The target is a DUF1878 family protein from Bacillaceae.

Target sequence: MTMNERLLEILFREVVASLAPEKRKVYEFIVNLEDELASKSQTPEEFLGLLKNHSPHQKAANEFNLTFGKTLMLMHEIEDEITTKLELRSSKIKWIDCTEHIKINQEYNKIYLLLS

Starting nanobody, numbered sequentially along the chain: QVQLQESGGGLVQPGGSLRLSCAASGFVPVRYMDNWVRQAPEKGLEWVSAISDNGKNIYYKDSVKGRFTVSRDNAKNTLYLQMNSLKPEDAAQYYCAKSKFSSFGKLDYRGQGTQVTVSS

Here is the predicted structure of the unmutated complex.
């Protein structure tokens, strides 16, 4: 795994942790269920079948006392928030890499900490 | 807007190998799976392989299992399909595509494709 890939993983974990607690609980509930069902599947058809039978968004709606429709909207909002935050932070990483190629400076980690 | 560009197709003999690439431009939303799909002449779109955004969930159509390997390079935002032991039935236009976990099977983004031809 390259340093850039490791930094992206760290940034993803930080972005998820930065969500409001209510949003993070919903996100993690749905994602954990989706990932579990994906791990039990060997084909797209099997995965789709498990999604229909176990309905992670319906289960989240029941768990958090929301309607199914509101749960879908909330998850979309959460995914957009994560995507936006991750896009911003990842563009800063690309700037650091370009700087290092043009100007040989400090250790990569020191440059990252100063700019992030 | 995410845009997808496939490359690496070509003409190969039966038993040969090719490596397809799919470069994504723009930032890909979270909770998307990457897919390889293909279309042979006079046939519908056929799913080939998929890989989750974290790389932990990997799927293959039975007929390509053991011969094809899907992988990702997240730093380059690039999806790969290593195709070994190619057969005439693998000849098709190959597309990379992205689908949400929650609606797996619906392709929200798809590239223009790259042609794979297998001839003796």
């Amino acid at each position: 795994m390259t340093m850039n890939e490791r930094l992206l993983e760290i940034l993803f974990r930080e972005v998820v942790a930065s969500l409001a607690p209510e949003k993070r609980k919903v996100y993690e509930f749905i994602v954990n269920l989706e990932d579990e069902l994906a791990s039990k599947s060997q084909t797209p058809e099997e995965f789709l079948g498990l999604l229909k039978n176990h309905s992670p968004h319906q289960k989240a709606a029941n768990e958090f006392n929301l309607t199914f429709g509101k749960t879908l909207m909330l998850m979309h909002e959460i995914e957009d928030e994560i995507t936006t935050k991750l896009e911003l932070r990842s563009s800063k990483i690309k700037w650091i890499d370009c700087t290092e190629h043009i100007k040989i400076n400090q250790e990569y980690n020191k440059i990252y900490l100063l700019l992030s | 807007q995410v845009q997808l560009q496939e490359s690496g197709g070509g003409l190969v003999q039966p038993g040969g190998s090719l490596r397809l690439s799919c470069a994504a431009s723009g930032f890909v939303p979270v909770r998307y799976m990457d897919n390889w799909v293909r279309q042979a002449p006079e046939k519908g779109l056929e799913w080939v392989s998929a890989i989750s955004d974290n790389g932990k969930n990997i799927y293959y159509k039975d007929s390509v299992k053991g011969r094809f390997t899907v992988s990702r390079d997240n730093a380059k935002n690039t999806l790969y399909l290593q195709m070994n032991s190619l057969k005439p039935e693998d000849a098709a236009q190959y597309y990379c595509a992205k689908s949400k976990f929650s609606s797996f099977g619906k392709l929200d983004y798809r590239g223009q494709g790259t042609q794979v031809t297998v001839s003796s």

All structures and binding outcomes here are computed predictions, not measurements.

## Candidate 1

We begin with V30->T/S102->Q. The binder's V30, in CDR1, rests against target E79 and I82, and its backbone hydrogen-bonds to T83. S102, in CDR3, grazes target E34, L51 and H57. The variant's predicted affinity drops sharply. No reliable complex emerges, so we cannot tell which substitution is responsible. The starting design remains our template, the best so far, until something beats it.

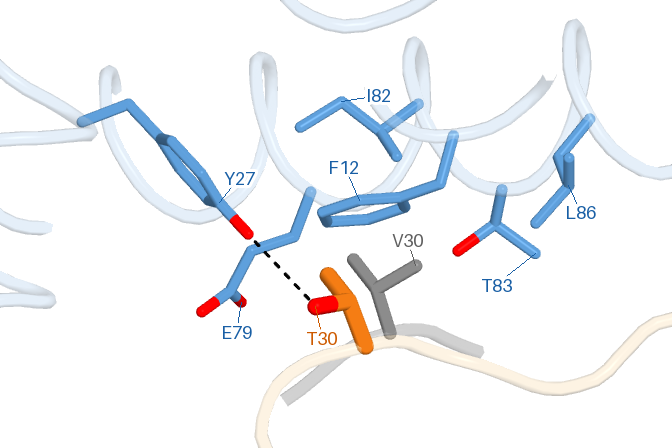
V30->T, with the old side chain gray, the new one orange, and target residues including E79, I82 and T83 blue. In every panel, a dashed line is a polar contact in that particular model; the text counts only contacts that most of the models share.

## Candidate 2

Next comes R31->L/N57->R. R31, in CDR1, forms salt bridges with target E34 and D35, while N57, in CDR2, touches target A38. Compared with the template, the pair produces much looser predicted binding. The pose is uncertain, but leucine cannot pair with those acids, a plausible cost.

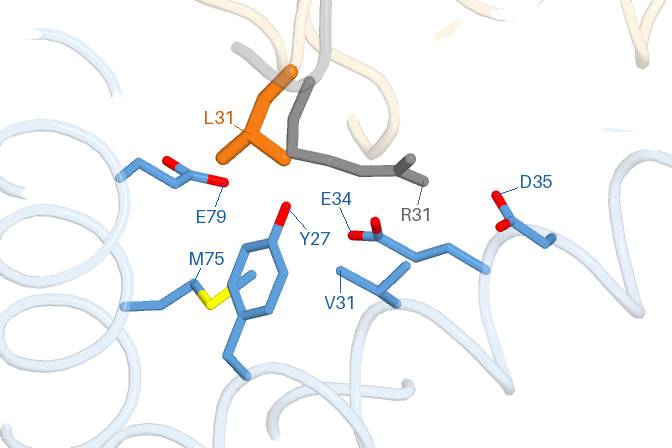
R31->L, overlaid on the template's pose, near target V31, E34 and D35.

## Candidate 3

R31->L/Y59->F replaces the same arginine along with CDR2's Y59, which hydrogen-bonds to the target's A38 backbone and lies against S41 and Q42. With these substitutions, the binder is expected to bind far worse. It finds no convincing placement, perhaps because it loses both a charge and a hydroxyl.

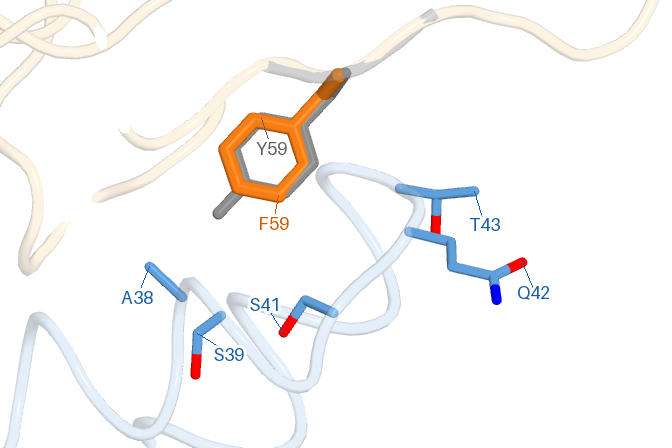
Y59->F, overlaid on the template's pose, near target A38, S41 and Q42.

## Candidate 4

R31->K/F101->R keeps a positive charge facing the acids and replaces CDR3's F101, which contacts target E34 and F47. Computed affinity falls steeply, and the binding geometry is unresolved. Lysine may not reproduce arginine's bridges, or a charge may sit poorly beside the target's F47.

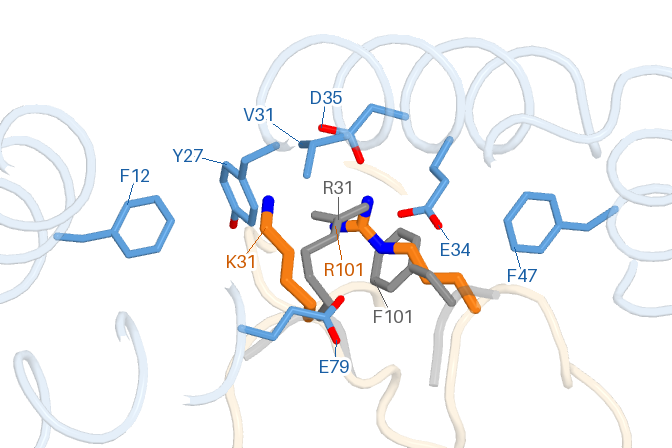
R31->K/F101->R, overlaid on the template's pose, near target E34, D35 and F47.

## Candidate 5

Now take N57->Y/F101->M. The asparagine touches only target A38; the phenylalanine meets E34 and F47. Against the template, this produces much tighter predicted binding.

Y57 lies along target D35, A38 and S39, hydrogen-bonding to both the side chain and backbone of D35. M101 makes only glancing contacts. Elsewhere, the binder's Y59 gains target P44 and F47, and V30 trades its earlier partners for target F12. Tyrosine plausibly helps by covering the helix with its ring while adding polar bonds, though we cannot separate its contribution from methionine's. Both substitutions enter the template.

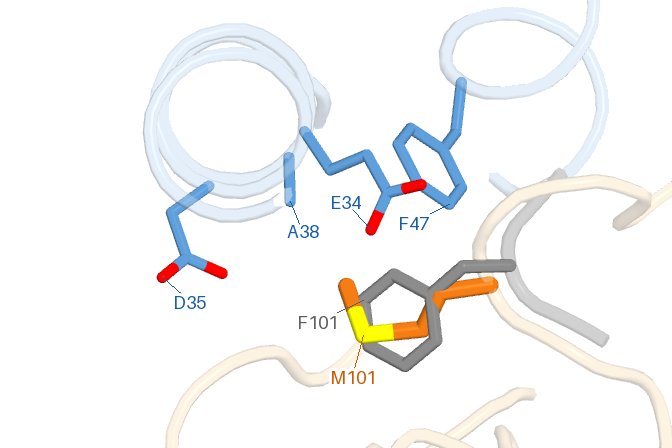
F101->M beside target E34, D35, A38 and F47.

## Candidate 6

V28->T/Y57->N changes a CDR1 valine with no steady partner and reverts the tyrosine bonded to target D35. If we make both, the binder should bind worse, by prediction. T28 just brushes target T83, and N57 reaches only A38. Losing the D35 bonds is the likely cost.

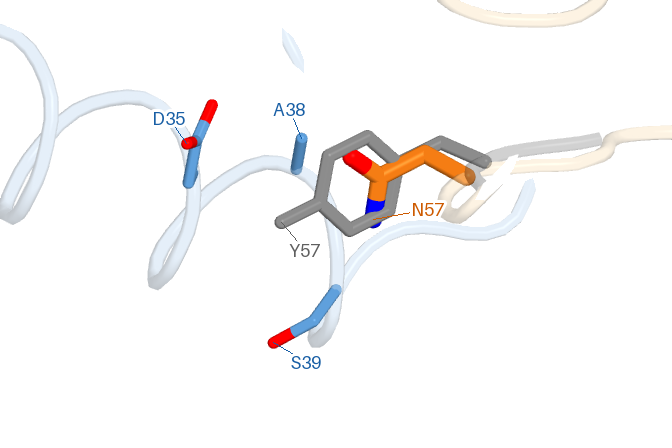
Y57->N beside target D35, A38 and S39.

## Candidate 7

In V30->Y/Y57->I, the outgoing valine touches target F12, and the outgoing tyrosine covers D35, A38 and S39. Modelled affinity decreases greatly. Without a dependable structure, we can only suspect crowding at binder position 30, or isoleucine's lack of a hydrogen-bonding side chain.

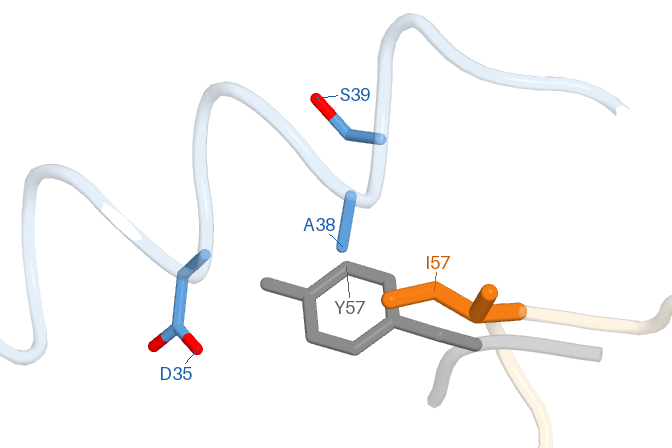
Y57->I beside target D35, A38 and S39.

## Candidate 8

Y57->H/G105->N puts a smaller ring against target D35 and replaces a CDR3 glycine that skims target L48. Relative to the template, predicted binding is looser. The binder's H57 keeps the bond to D35's side chain but loses the one to its backbone. N105 settles against L48, apparently too little compensation, especially as the binder's Y59 loses packing against target A38 and F47.

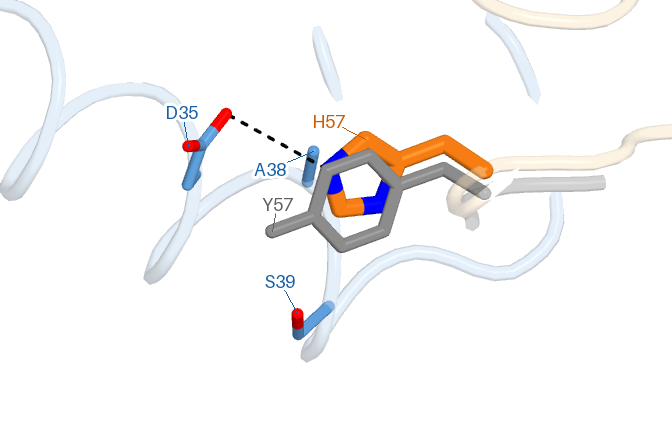
Y57->H beside target D35, A38 and S39.

## Candidate 9

Consider P29->G/M101->I. P29, in CDR1, leans on target T83, while M101 lightly touches target F47 and its surroundings. With this pair, the binder is predicted to bind much worse. G29 scarcely reaches T83, and I101 packs against F47. The binder's Y59 and framework N74 lose packing with target A38 and E5, respectively. Branched isoleucine might shift CDR3, but the contacts do not readily explain so large a loss.

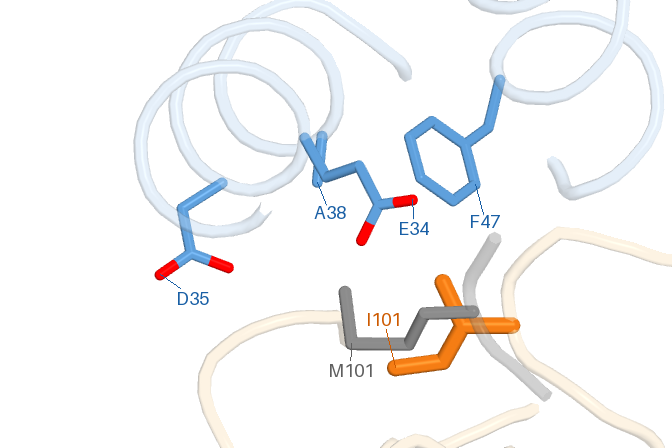
M101->I beside target E34, D35, A38 and F47.

## Candidate 10

Y57->W/F104->Y exchanges two aromatics: the tyrosine on target D35, and a CDR3 phenylalanine nestled against target P44, F47 and L48. Predicted affinity is roughly maintained. Y104 keeps the same partners, and W57 preserves the packing without the hydrogen bonds. Those bonds may therefore be dispensable when a larger ring covers the helix. We keep the existing template.

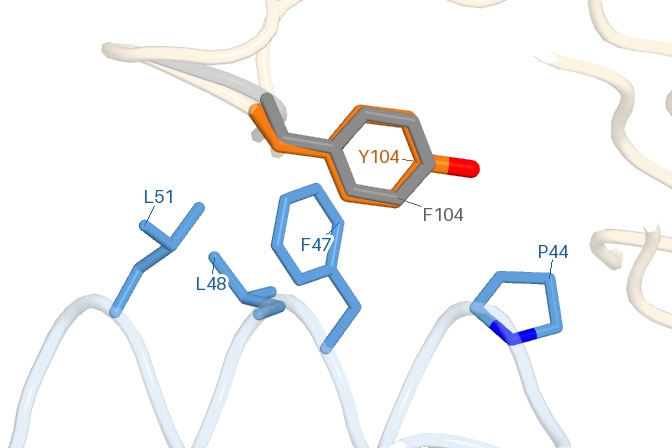
F104->Y beside target P44, F47, L48 and L51.

## Candidate 11

Next is Y59->H/S102->A. Y59 bonds to the target's A38 backbone and spans its S41 to P44 stretch and F47; S102 grazes target E34, H57 and E79. Together they produce far looser modelled binding than the template. No trustworthy pose results. Histidine may be too short to do tyrosine's job, and alanine also removes a hydroxyl near two acids.

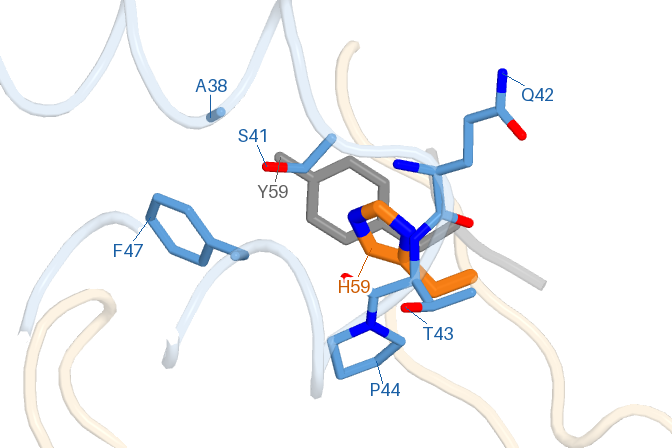
Y59->H beside target A38, Q42, P44 and F47.

## Candidate 12

Y57->G/S102->T removes the ring over target D35 and enlarges the serine near target E34 and E79. If both are made, the binder is expected to bind far worse. T102 meets target L51, but G57 hardly reaches A38. Uncovering that helix probably outweighs the new contact.

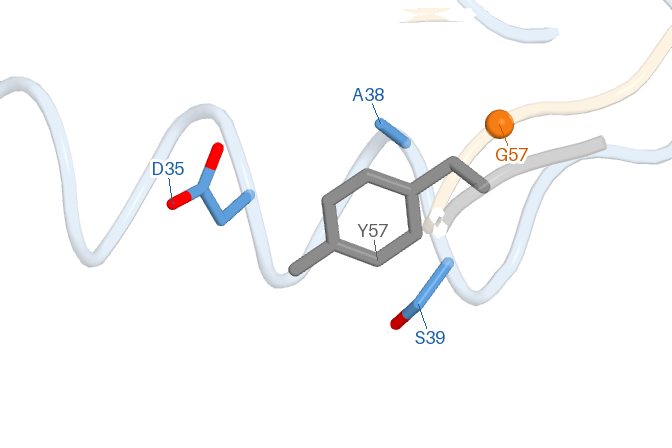
Y57->G beside target D35, A38 and S39.

## Candidate 13

P29->E/Y57->N replaces the proline on target T83 and, again, the tyrosine on D35. The variant's computed affinity decreases. E29 only skims T83, N57 touches just A38, and the binder's F27 loses target T83 and L86. Thinner packing in both loops is a reasonable explanation.

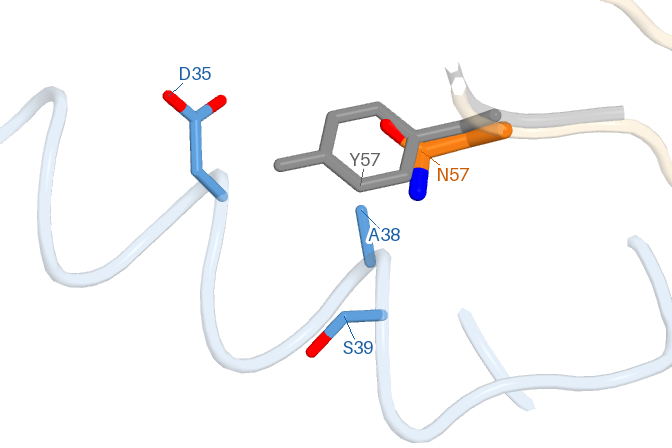
Y57->N beside target D35, A38 and S39.

## Candidate 14

In F27->S/S102->I, we change a CDR1 ring lying across target T83, L86 and E87, plus the lightly engaged serine. Compared with the template, predicted binding is much looser. The binder cannot be placed reliably. Losing the ring could matter, as could putting a greasy side chain near target E34 and E79.

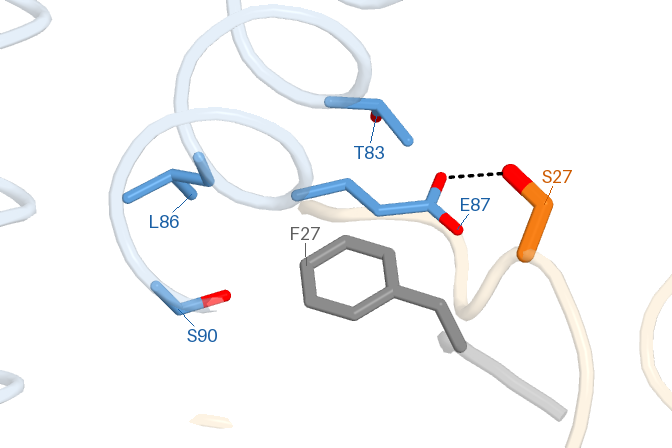
F27->S beside target T83, L86, E87 and S90.

## Candidate 15

F27->W/Y57->K enlarges the ring on target L86 and swaps the tyrosine on D35 for a positive charge. With these changes, the binder is predicted to bind far worse. There is no credible pose to inspect. Tryptophan may be too bulky, and lysine, despite its complementary charge, lacks tyrosine's flat surface.

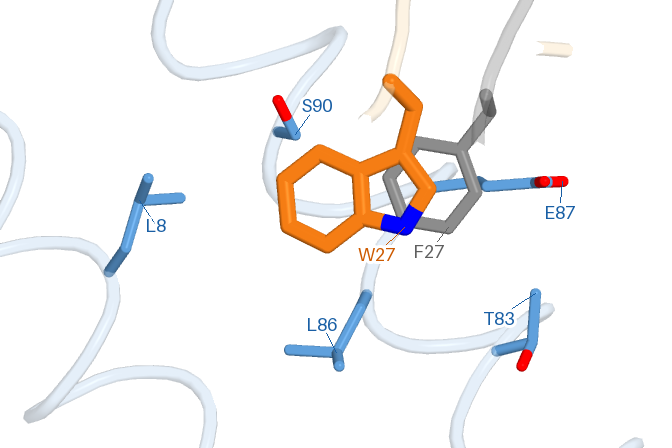
F27->W beside target L8, T83, L86 and E87.

## Candidate 16

F27->G/G105->I removes the ring on target T83, L86 and E87 and extends the glycine near L48. Expected affinity falls sharply. I105 packs against L48, but G27 retains only faint contacts, and the binder's Y59 loses packing with target A38 and F47. The missing aromatic surface likely contributes.

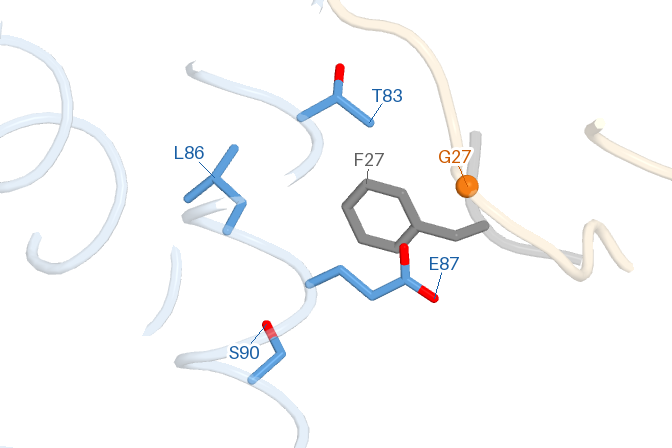
F27->G beside target T83, L86, E87 and S90.

## Candidate 17

P29->G/V30->P moves the proline one step along CDR1. In the template, P29 touches target T83 and V30 touches F12. The move produces tighter predicted binding.

G29 has little contact with T83, but P30 engages target F12, I82 and L86 together. In CDR3, S102 now hydrogen-bonds to target E34 and E79, although K100 loses a bond to target H76. Proline's compact ring seems to suit this hydrophobic patch, and glycine may let the loop accommodate it. P29->G also appears in candidate 9, so it is no guarantee of improvement. Both substitutions join the template.

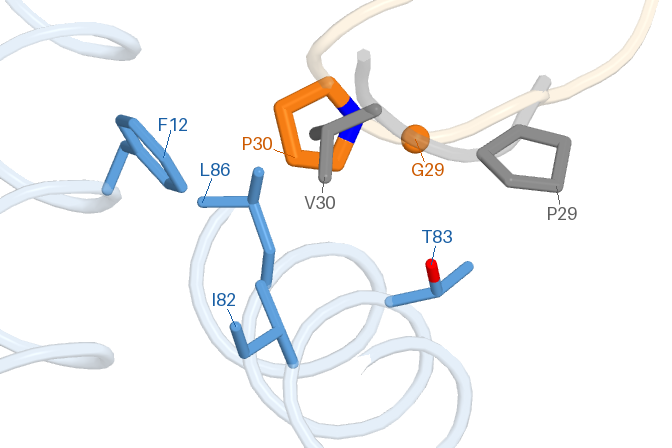
P29->G/V30->P beside target F12, I82, T83 and L86.

## Candidate 18

P30->Y/K100->F replaces the proline in that patch and a CDR3 lysine salt-bridged to target E79. If we make both, the binder is expected to bind worse. Y30 keeps only target F12, F100 finds no stable partner, and the binder's F27 loses its packing. Tyrosine may displace CDR1, and the lost salt bridge may add to the cost.

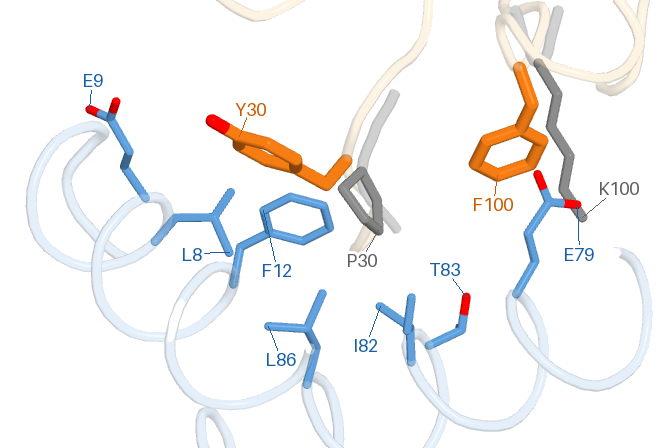
P30->Y/K100->F beside target F12, E79, I82 and L86.

## What this target wants

The best design is candidate 17, carrying P29->G/V30->P/N57->Y/F101->M. It is predicted to bind far better than the start, with a confidently modelled interface.

Its sequence is: QVQLQESGGGLVQPGGSLRLSCAASGFVGPRYMDNWVRQAPEKGLEWVSAISDNGKYIYYKDSVKGRFTVSRDNAKNTLYLQMNSLKPEDAAQYYCAKSKMSSFGKLDYRGQGTQVTVSS

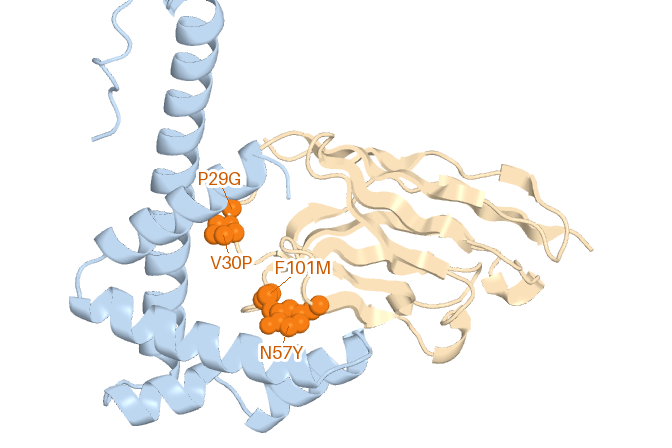
The final complex, with the target pale blue, the binder pale orange, and side chains that differ from the start as orange spheres.

In CDR1, the predictions favor phenylalanine at 27 against target T83, L86 and E87, and glycine at 29 followed by a compact proline against target F12, I82 and L86. In CDR2, they favor a large aromatic at 57 over target D35, A38 and S39, and tyrosine at 59 reaching the target's A38 backbone and adjoining loop. In CDR3, methionine at 101 and an aromatic at 104 suit the surface around target F47.

The target's acids appear to want charged or polar partners: binder R31 for E34 and D35, K100 for E79, and the small S102 for E34 and E79.

Because the substitutions come in pairs, these individual preferences remain inferences. Still, the predictions argue against stripping the rings from binder positions 27 and 57, replacing R31 or Y59, or adding bulk at 30 or 102.